Substitutions in a minibinder against a Cupriavidus LprI-like protein

The target is a lysozyme inhibitor LprI-like N-terminal domain-containing protein from Cupriavidus, possibly represented here by a single domain. Its site is mostly helical, with nonpolar and aromatic residues lying among acidic, polar and numerous basic side chains.

Target sequence: MIVKHAAALAVLAGACQFANAADCMEQAVTTVQMQSCAQETFDAANAEYAQEYRKLTKVLNARERQQLNASQKSFLEYQRRACELETGRTAGGSIGGVAVQLCQARLTQWRTGELKRLTDCQEGDVSCRRP

Starting binder, 78 residues: DDDDDEDEEELEEIERKLRAILASLERRLASGASLSEQEADQYYESLMATMAQVYGRDDRSWDRVEEFFDLFFELLAQ

Here is the predicted structure of the unmutated complex.
Amino acid sequence: MIVKHAAALAVLAGACQFANAADCMEQAVTTVQMQSCAQETFDAANAEYAQEYRKLTKVLNARERQQLNASQKSFLEYQRRACELETGRTAGGSIGGVAVQLCQARLTQWRTGELKRLTDCQEGDVSCRRP
Amino acid sequence: DDDDDEDEEELEEIERKLRAILASLERRLASGASLSEQEADQYYESLMATMAQVYGRDDRSWDRVEEFFDLFFELLAQ
């Protein structure tokens, strides 16, 4: 039964990744479960972000890659400070690290969308300057 | 406080991971063969995850490892 649908299950698992992340945190009842779910959420966001970052470097010239790298440093500093502001009222508790990681994941997902926009420059977009 | 000691130990572990990733990349590039797509994705993913661990702390943690991140990106851009 399950063996015959291995390929279909793989597709569903990939398609349900967003649902799994939402279900994971909603179903977590212990601190350990919440920590694991936050880590999984961040890991998935980071994996997509890293892939999009590398994809963008392939279409940039050397100077533009240096600009991207500098913007990466600025993004990470922004992310830290923004997540400190967002989670500061819950910091210090056993779930404080969970909130920080979820905040980081959310900002990473937003940043990934911004990199995709730069990679997928459409003809006529005056703000897009791909070589 | 014991929290400070745990933070320093964790940061030292992160720095060791960064140095290991960088050394592995340097050895791999020295072989002369181009990185495969999967290898490149794994290096980027590992570096980005490690950077996020550092940036979840404070400005001083970033100052300690920023040079390694700069060198990593320069190596991957060649």

The binder meets the site with its second and third helices. All structures and binding effects here are computed, not measured. Each design is made from and compared with the incumbent, the best design so far.

1. Y44K with M51I gives a large predicted loss. In the binder's second helix, Y44 rests against target Y53 and R54, and M51 against target L76. The variant has no reliable pose. Lysine may be repelled by R54 and branched isoleucine may fit poorly, but their effects cannot be separated.

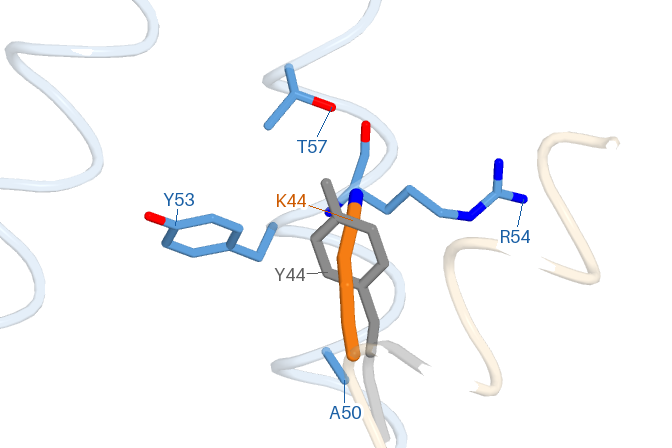
Y44K laid onto the earlier pose near target Y53 and R54, with the old side chain gray, the new one orange and target residues blue. Each close-up shows one of several predicted models, with close polar atoms joined by dashes; the text follows the consensus of the predictions, so the two can differ.

2. D59E with D70E leaves predicted binding about the same. Both lie in the third helix. Binder D59 forms salt bridges with target R80 and R81, whereas the longer E59 sits near the like charge of target E77. Binder position 70 loses its salt bridge to target K73. These exposed pairings seem to add little on balance.

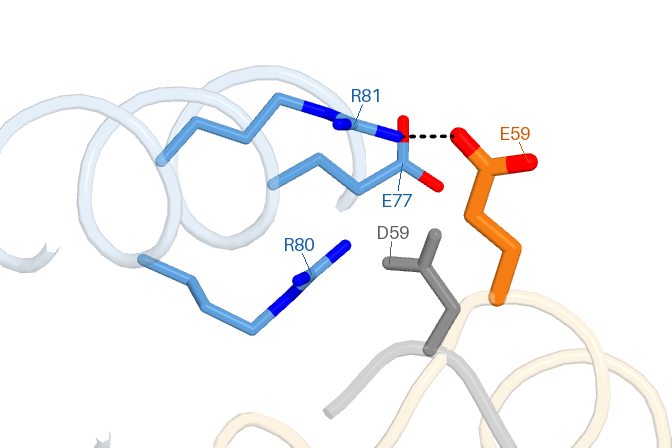
D59E beside target E77, R80 and R81.

3. F73P produces no clear predicted change. The binder's third-helix phenylalanine contacts target Y53 and N69, while proline only grazes Y53. The pose shifts: binder Y44 trades target R54 for Y49, and binder D41 settles against target A50. This rearrangement may offset the missing ring.

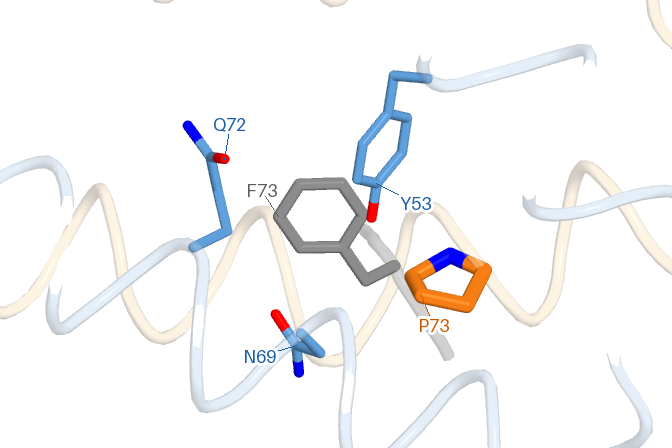
F73P with target Y53, N69 and Q72.

4. M51L is predicted to be neutral. Leucine makes only marginal contact with target L76, against which methionine packs, so close contact here may be dispensable when the side chain stays nonpolar.

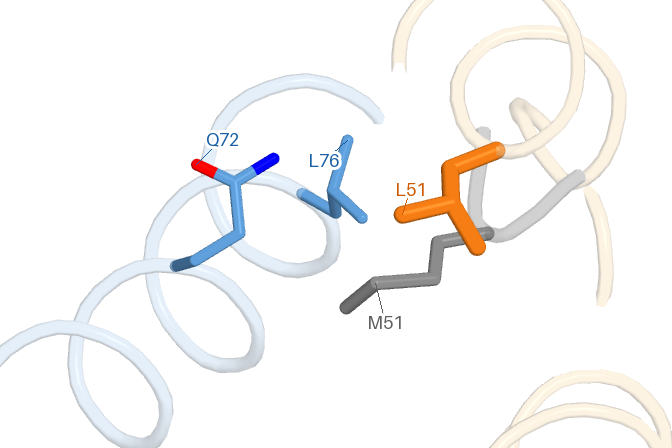
M51L next to target Q72 and L76.

5. D41E is predicted to diminish binding. The second-helix aspartate forms a salt bridge with target R54, and with glutamate the binder's placement becomes uncertain. Since charge is conserved, the extra methylene probably suits the spacing poorly.

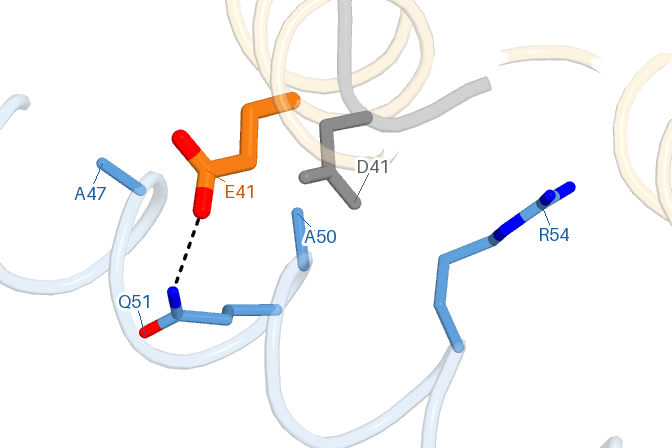
D41E near target A50, Q51 and R54.

6. Y44W brings a predicted loss. The tyrosine's packing against target Y53 and R54 gives way to an unresolved binding mode. The larger indole may not fit the available space.

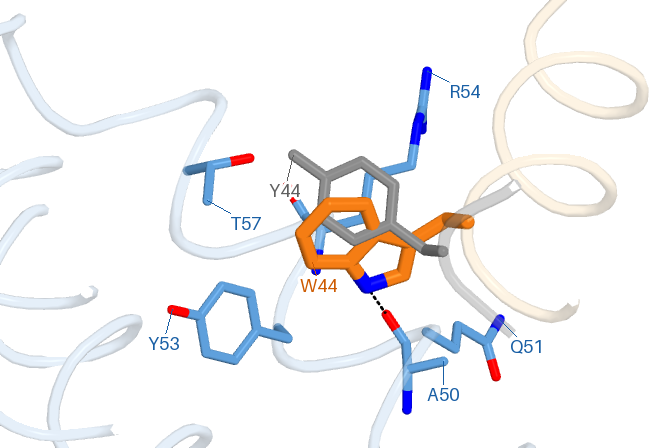
Y44W among target A50, Y53, R54 and T57.

7. M48Y is predicted to diminish binding sharply. Binder M48, in the second helix, lies against target A50 and Y53, and the tyrosine variant cannot be docked with confidence. A rigid, hydroxyl-bearing ring is probably too bulky for a spot that accepts a flexible aliphatic chain.

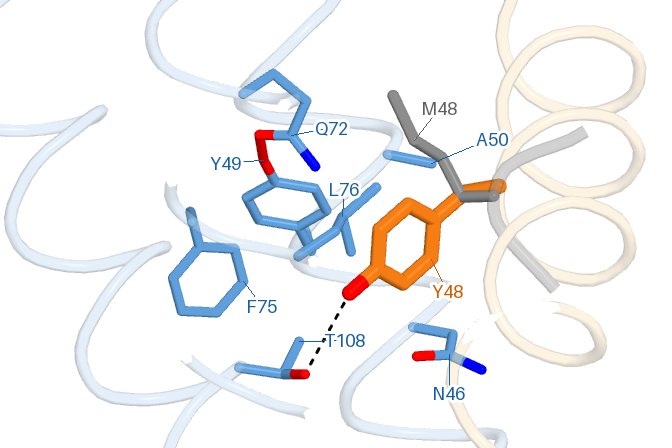
M48Y with target Y49, A50, Q72 and L76.

8. Y55Q with D59T results in a predicted loss. The pair removes the second-helix ring that covers target L76 and the acid that pairs with target R80 and R81, leaving no dependable pose. Either change could be responsible, although design 2 tolerates losing those salt bridges.

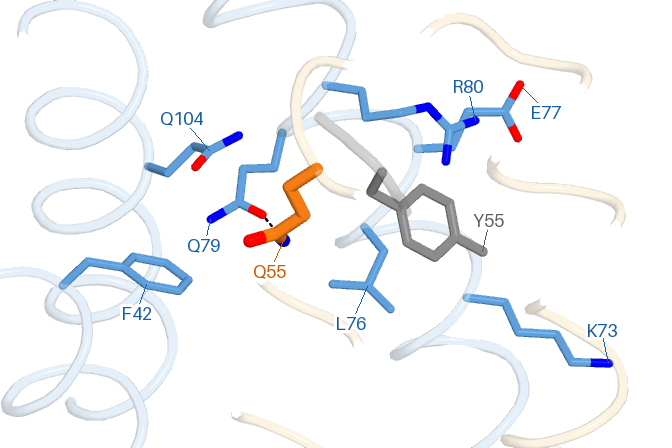
Y55Q near target K73, L76 and R80.

9. E45M with E66L is predicted to diminish binding. Binder E45, in the second helix, makes a backbone hydrogen bond with target N46 and touches target A47. Binder E66, in the third, pairs with target K73. The variant's pose is uncertain. Removing both acids may weaken attraction to this basic site, but neither is tested alone here.

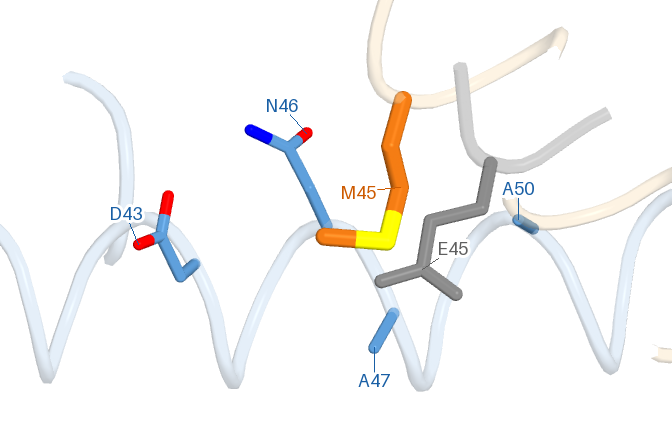
E45M beside target D43, N46 and A47.

10. E37W causes a large predicted loss. This second-helix glutamate forms salt bridges with target R54 and K58 and a backbone hydrogen bond with R54. No trustworthy pose emerges for tryptophan, whose bulky, neutral ring plausibly suits this charged patch poorly.

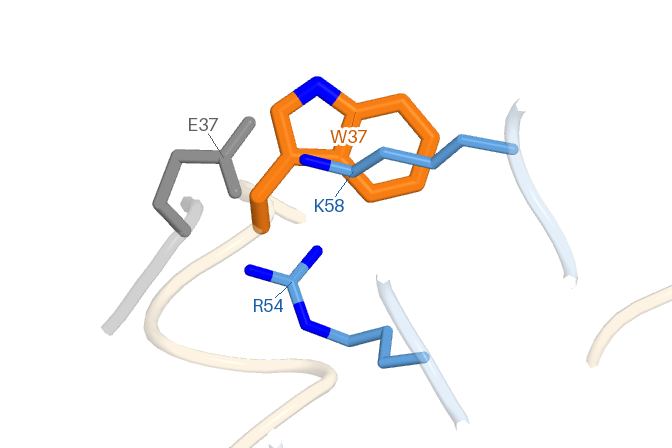
E37W laid onto the earlier pose by target R54 and K58.

11. M51K with D59G is predicted to diminish binding greatly. The incumbent's contacts at these positions, with target L76 and with R80 and R81, have no reliable counterpart in the variant. Lysine would put a charge beside a nonpolar residue, and glycine could loosen the third helix, so the cause remains ambiguous.

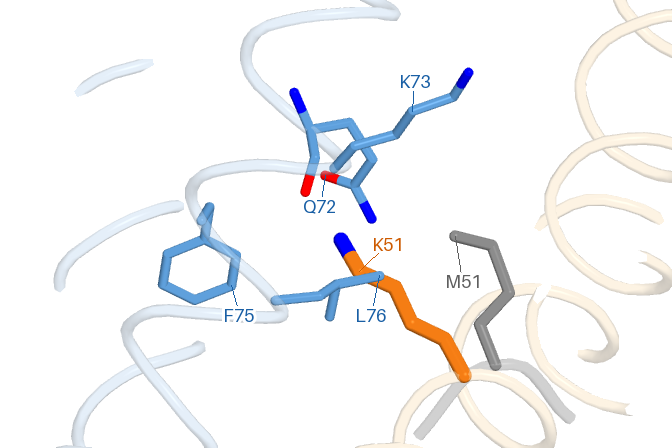
M51K laid onto the earlier pose near target K73, F75 and L76.

12. A49K is predicted to boost binding. The binder's second-helix alanine hardly reaches target N46. Lysine forms a salt bridge with target D43 and a backbone hydrogen bond with N46, so the benefit probably comes from engaging a previously unused acid. This design becomes the incumbent, and K49 is carried forward.

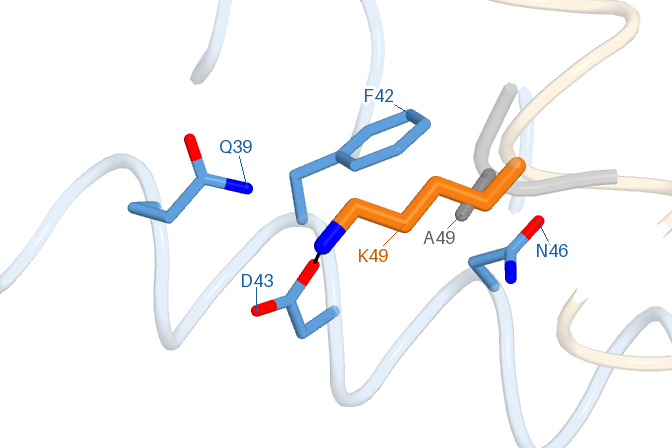
A49K with target F42, D43 and N46.

13. Y44V leaves predicted binding essentially unchanged. Valine keeps the tyrosine's contacts with target A50 and R54 but not with Y53. With K49 present, a compact nonpolar group appears sufficient, consistent with excess bulk being tryptophan's problem. The incumbent retains Y44.

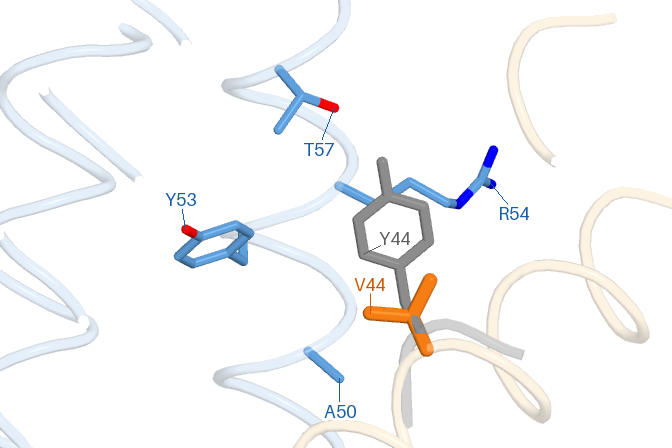
Y44V against target A50, Y53 and R54.

14. R57F with F73L has no appreciable predicted effect. At the end of the second helix, binder R57 skims target R80, whereas F57 lies against target E77. Binder L73 loses the ring's contact with target Y53 and scarcely meets N69. Binder W62 also replaces Y55 against target L76. These changes may cancel, and neither substitution is kept.

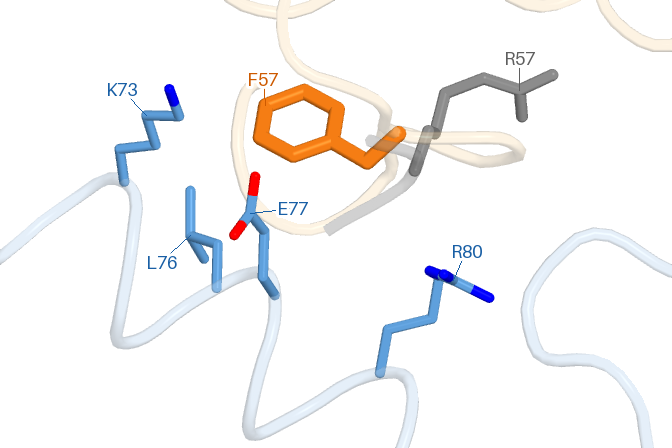
R57F near target E77 and R80, with the old binder laid onto the new pose.

15. E45K gives a predicted loss. Lysine preserves the backbone hydrogen bond with target N46 and the contact with A47, so local contacts do not explain the result. Elsewhere, binder W62 reaches target L76 and binder E37 loses its backbone hydrogen bond with target R54. Added positive charge, a helical turn from binder K49, may be unfavorable.

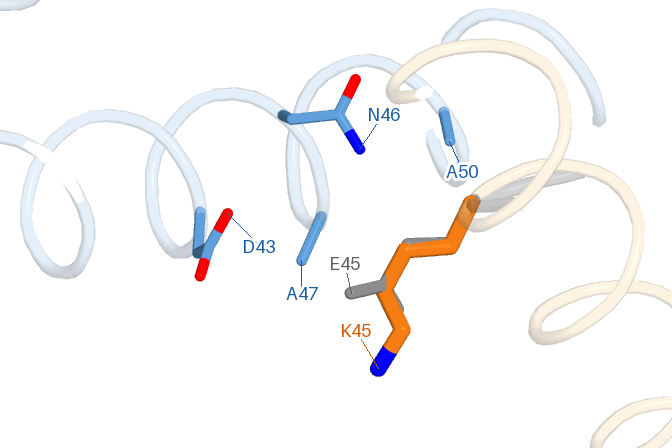
E45K alongside target D43, N46 and A47.

16. E45A with G56N yields a predicted gain. Binder A45 keeps the backbone hydrogen bond with target N46 but releases A47. Late in the second helix, binder G56 only brushes target R80 and A91, whereas N56 hydrogen-bonds to target Q104. Binder Y55 gains a backbone hydrogen bond with target R80, and binder D41 and M48 gain packing on target R54 and Q72, respectively. Binder E37 loses its salt bridge and hydrogen bond with R54. The new polar contacts are a plausible cause, though neither substitution is isolated. Both enter the incumbent.

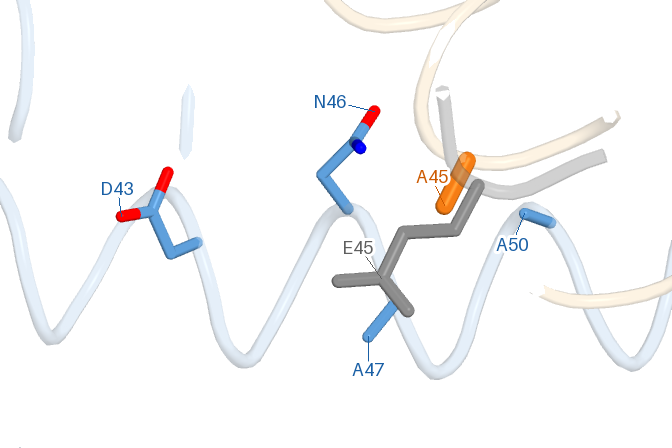
E45A near target D43, N46 and A47.

17. M51I with Q53R is predicted to diminish binding. Isoleucine retains little of methionine's contact with target L76. In the same helix, binder Q53 just reaches target I95, while R53 finds no stable partner. Binder M48 also loses target Q72. Leucine is tolerated at position 51 with similarly sparse contact, so isoleucine's branching near the backbone or the added charge may matter more than the lost packing.

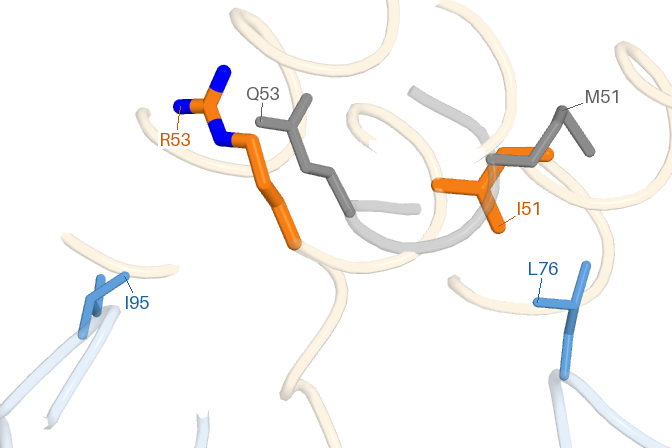
M51I and Q53R with target L76 and I95.

18. M48L produces a predicted gain. Leucine contacts the same target residues as methionine: Y49, A50, Y53 and Q72. Binder A77 now meets target R65, while binder Y55 leaves target E77. Leucine may fill the space with less loss of flexibility than methionine and without tyrosine's bulk. L48 is retained.

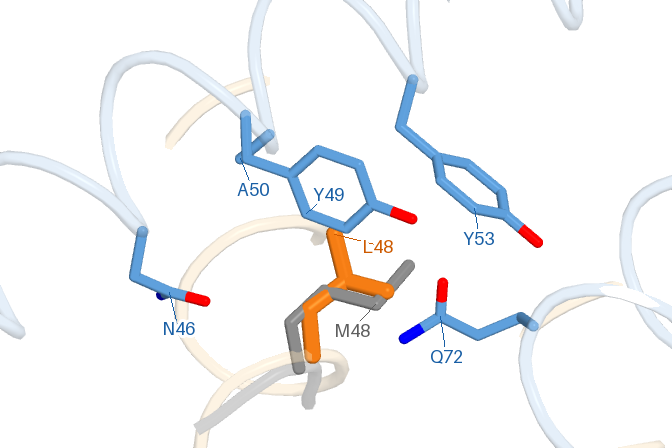
M48L among target Y49, A50, Y53 and Q72.

Design 18 is the best overall. It carries E45A, M48L, A49K and G56N, has a confidently modelled interface and shows a large predicted gain over the start.

Final binder: DDDDDEDEEELEEIERKLRAILASLERRLASGASLSEQEADQYYASLLKTMAQVYNRDDRSWDRVEEFFDLFFELLAQ

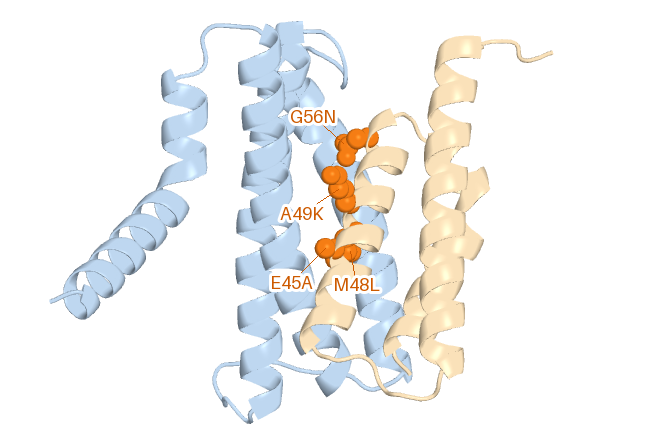
The final complex, with the target pale blue, the binder pale orange and side chains that differ from the start as orange spheres.

The predictions favor an interface carried mainly by the binder's second helix. Its center needs a medium aliphatic residue at position 48, preferably leucine, against target Y49, A50, Y53 and Q72. Binder position 44 accepts tyrosine or valine, and position 51 accepts methionine or leucine near target L76, which binder Y55 also covers.

Around this center, the favored binder residues are a short acid at 41 for target R54, glutamate at 37 by the same basic patch, and lysine at 49 for target D43. Alanine at 45 and asparagine at 56 are favored as a pair, with the asparagine hydrogen-bonding to target Q79, Q104 and the R80 backbone. In the third helix, binder D59, E66 and D70 face target R80, R81 and K73, although positions 59 and 70 tolerate glutamate and position 73 does not require a ring.

The predictions disfavor tryptophan at binder positions 37 and 44, tyrosine at 48, glutamate at 41 and lysine at 45. Lysine at 44 or 51, isoleucine at 51, and removal of the Y55 ring or the acids at 59 and 66 also warrant caution, though that evidence comes only from paired substitutions.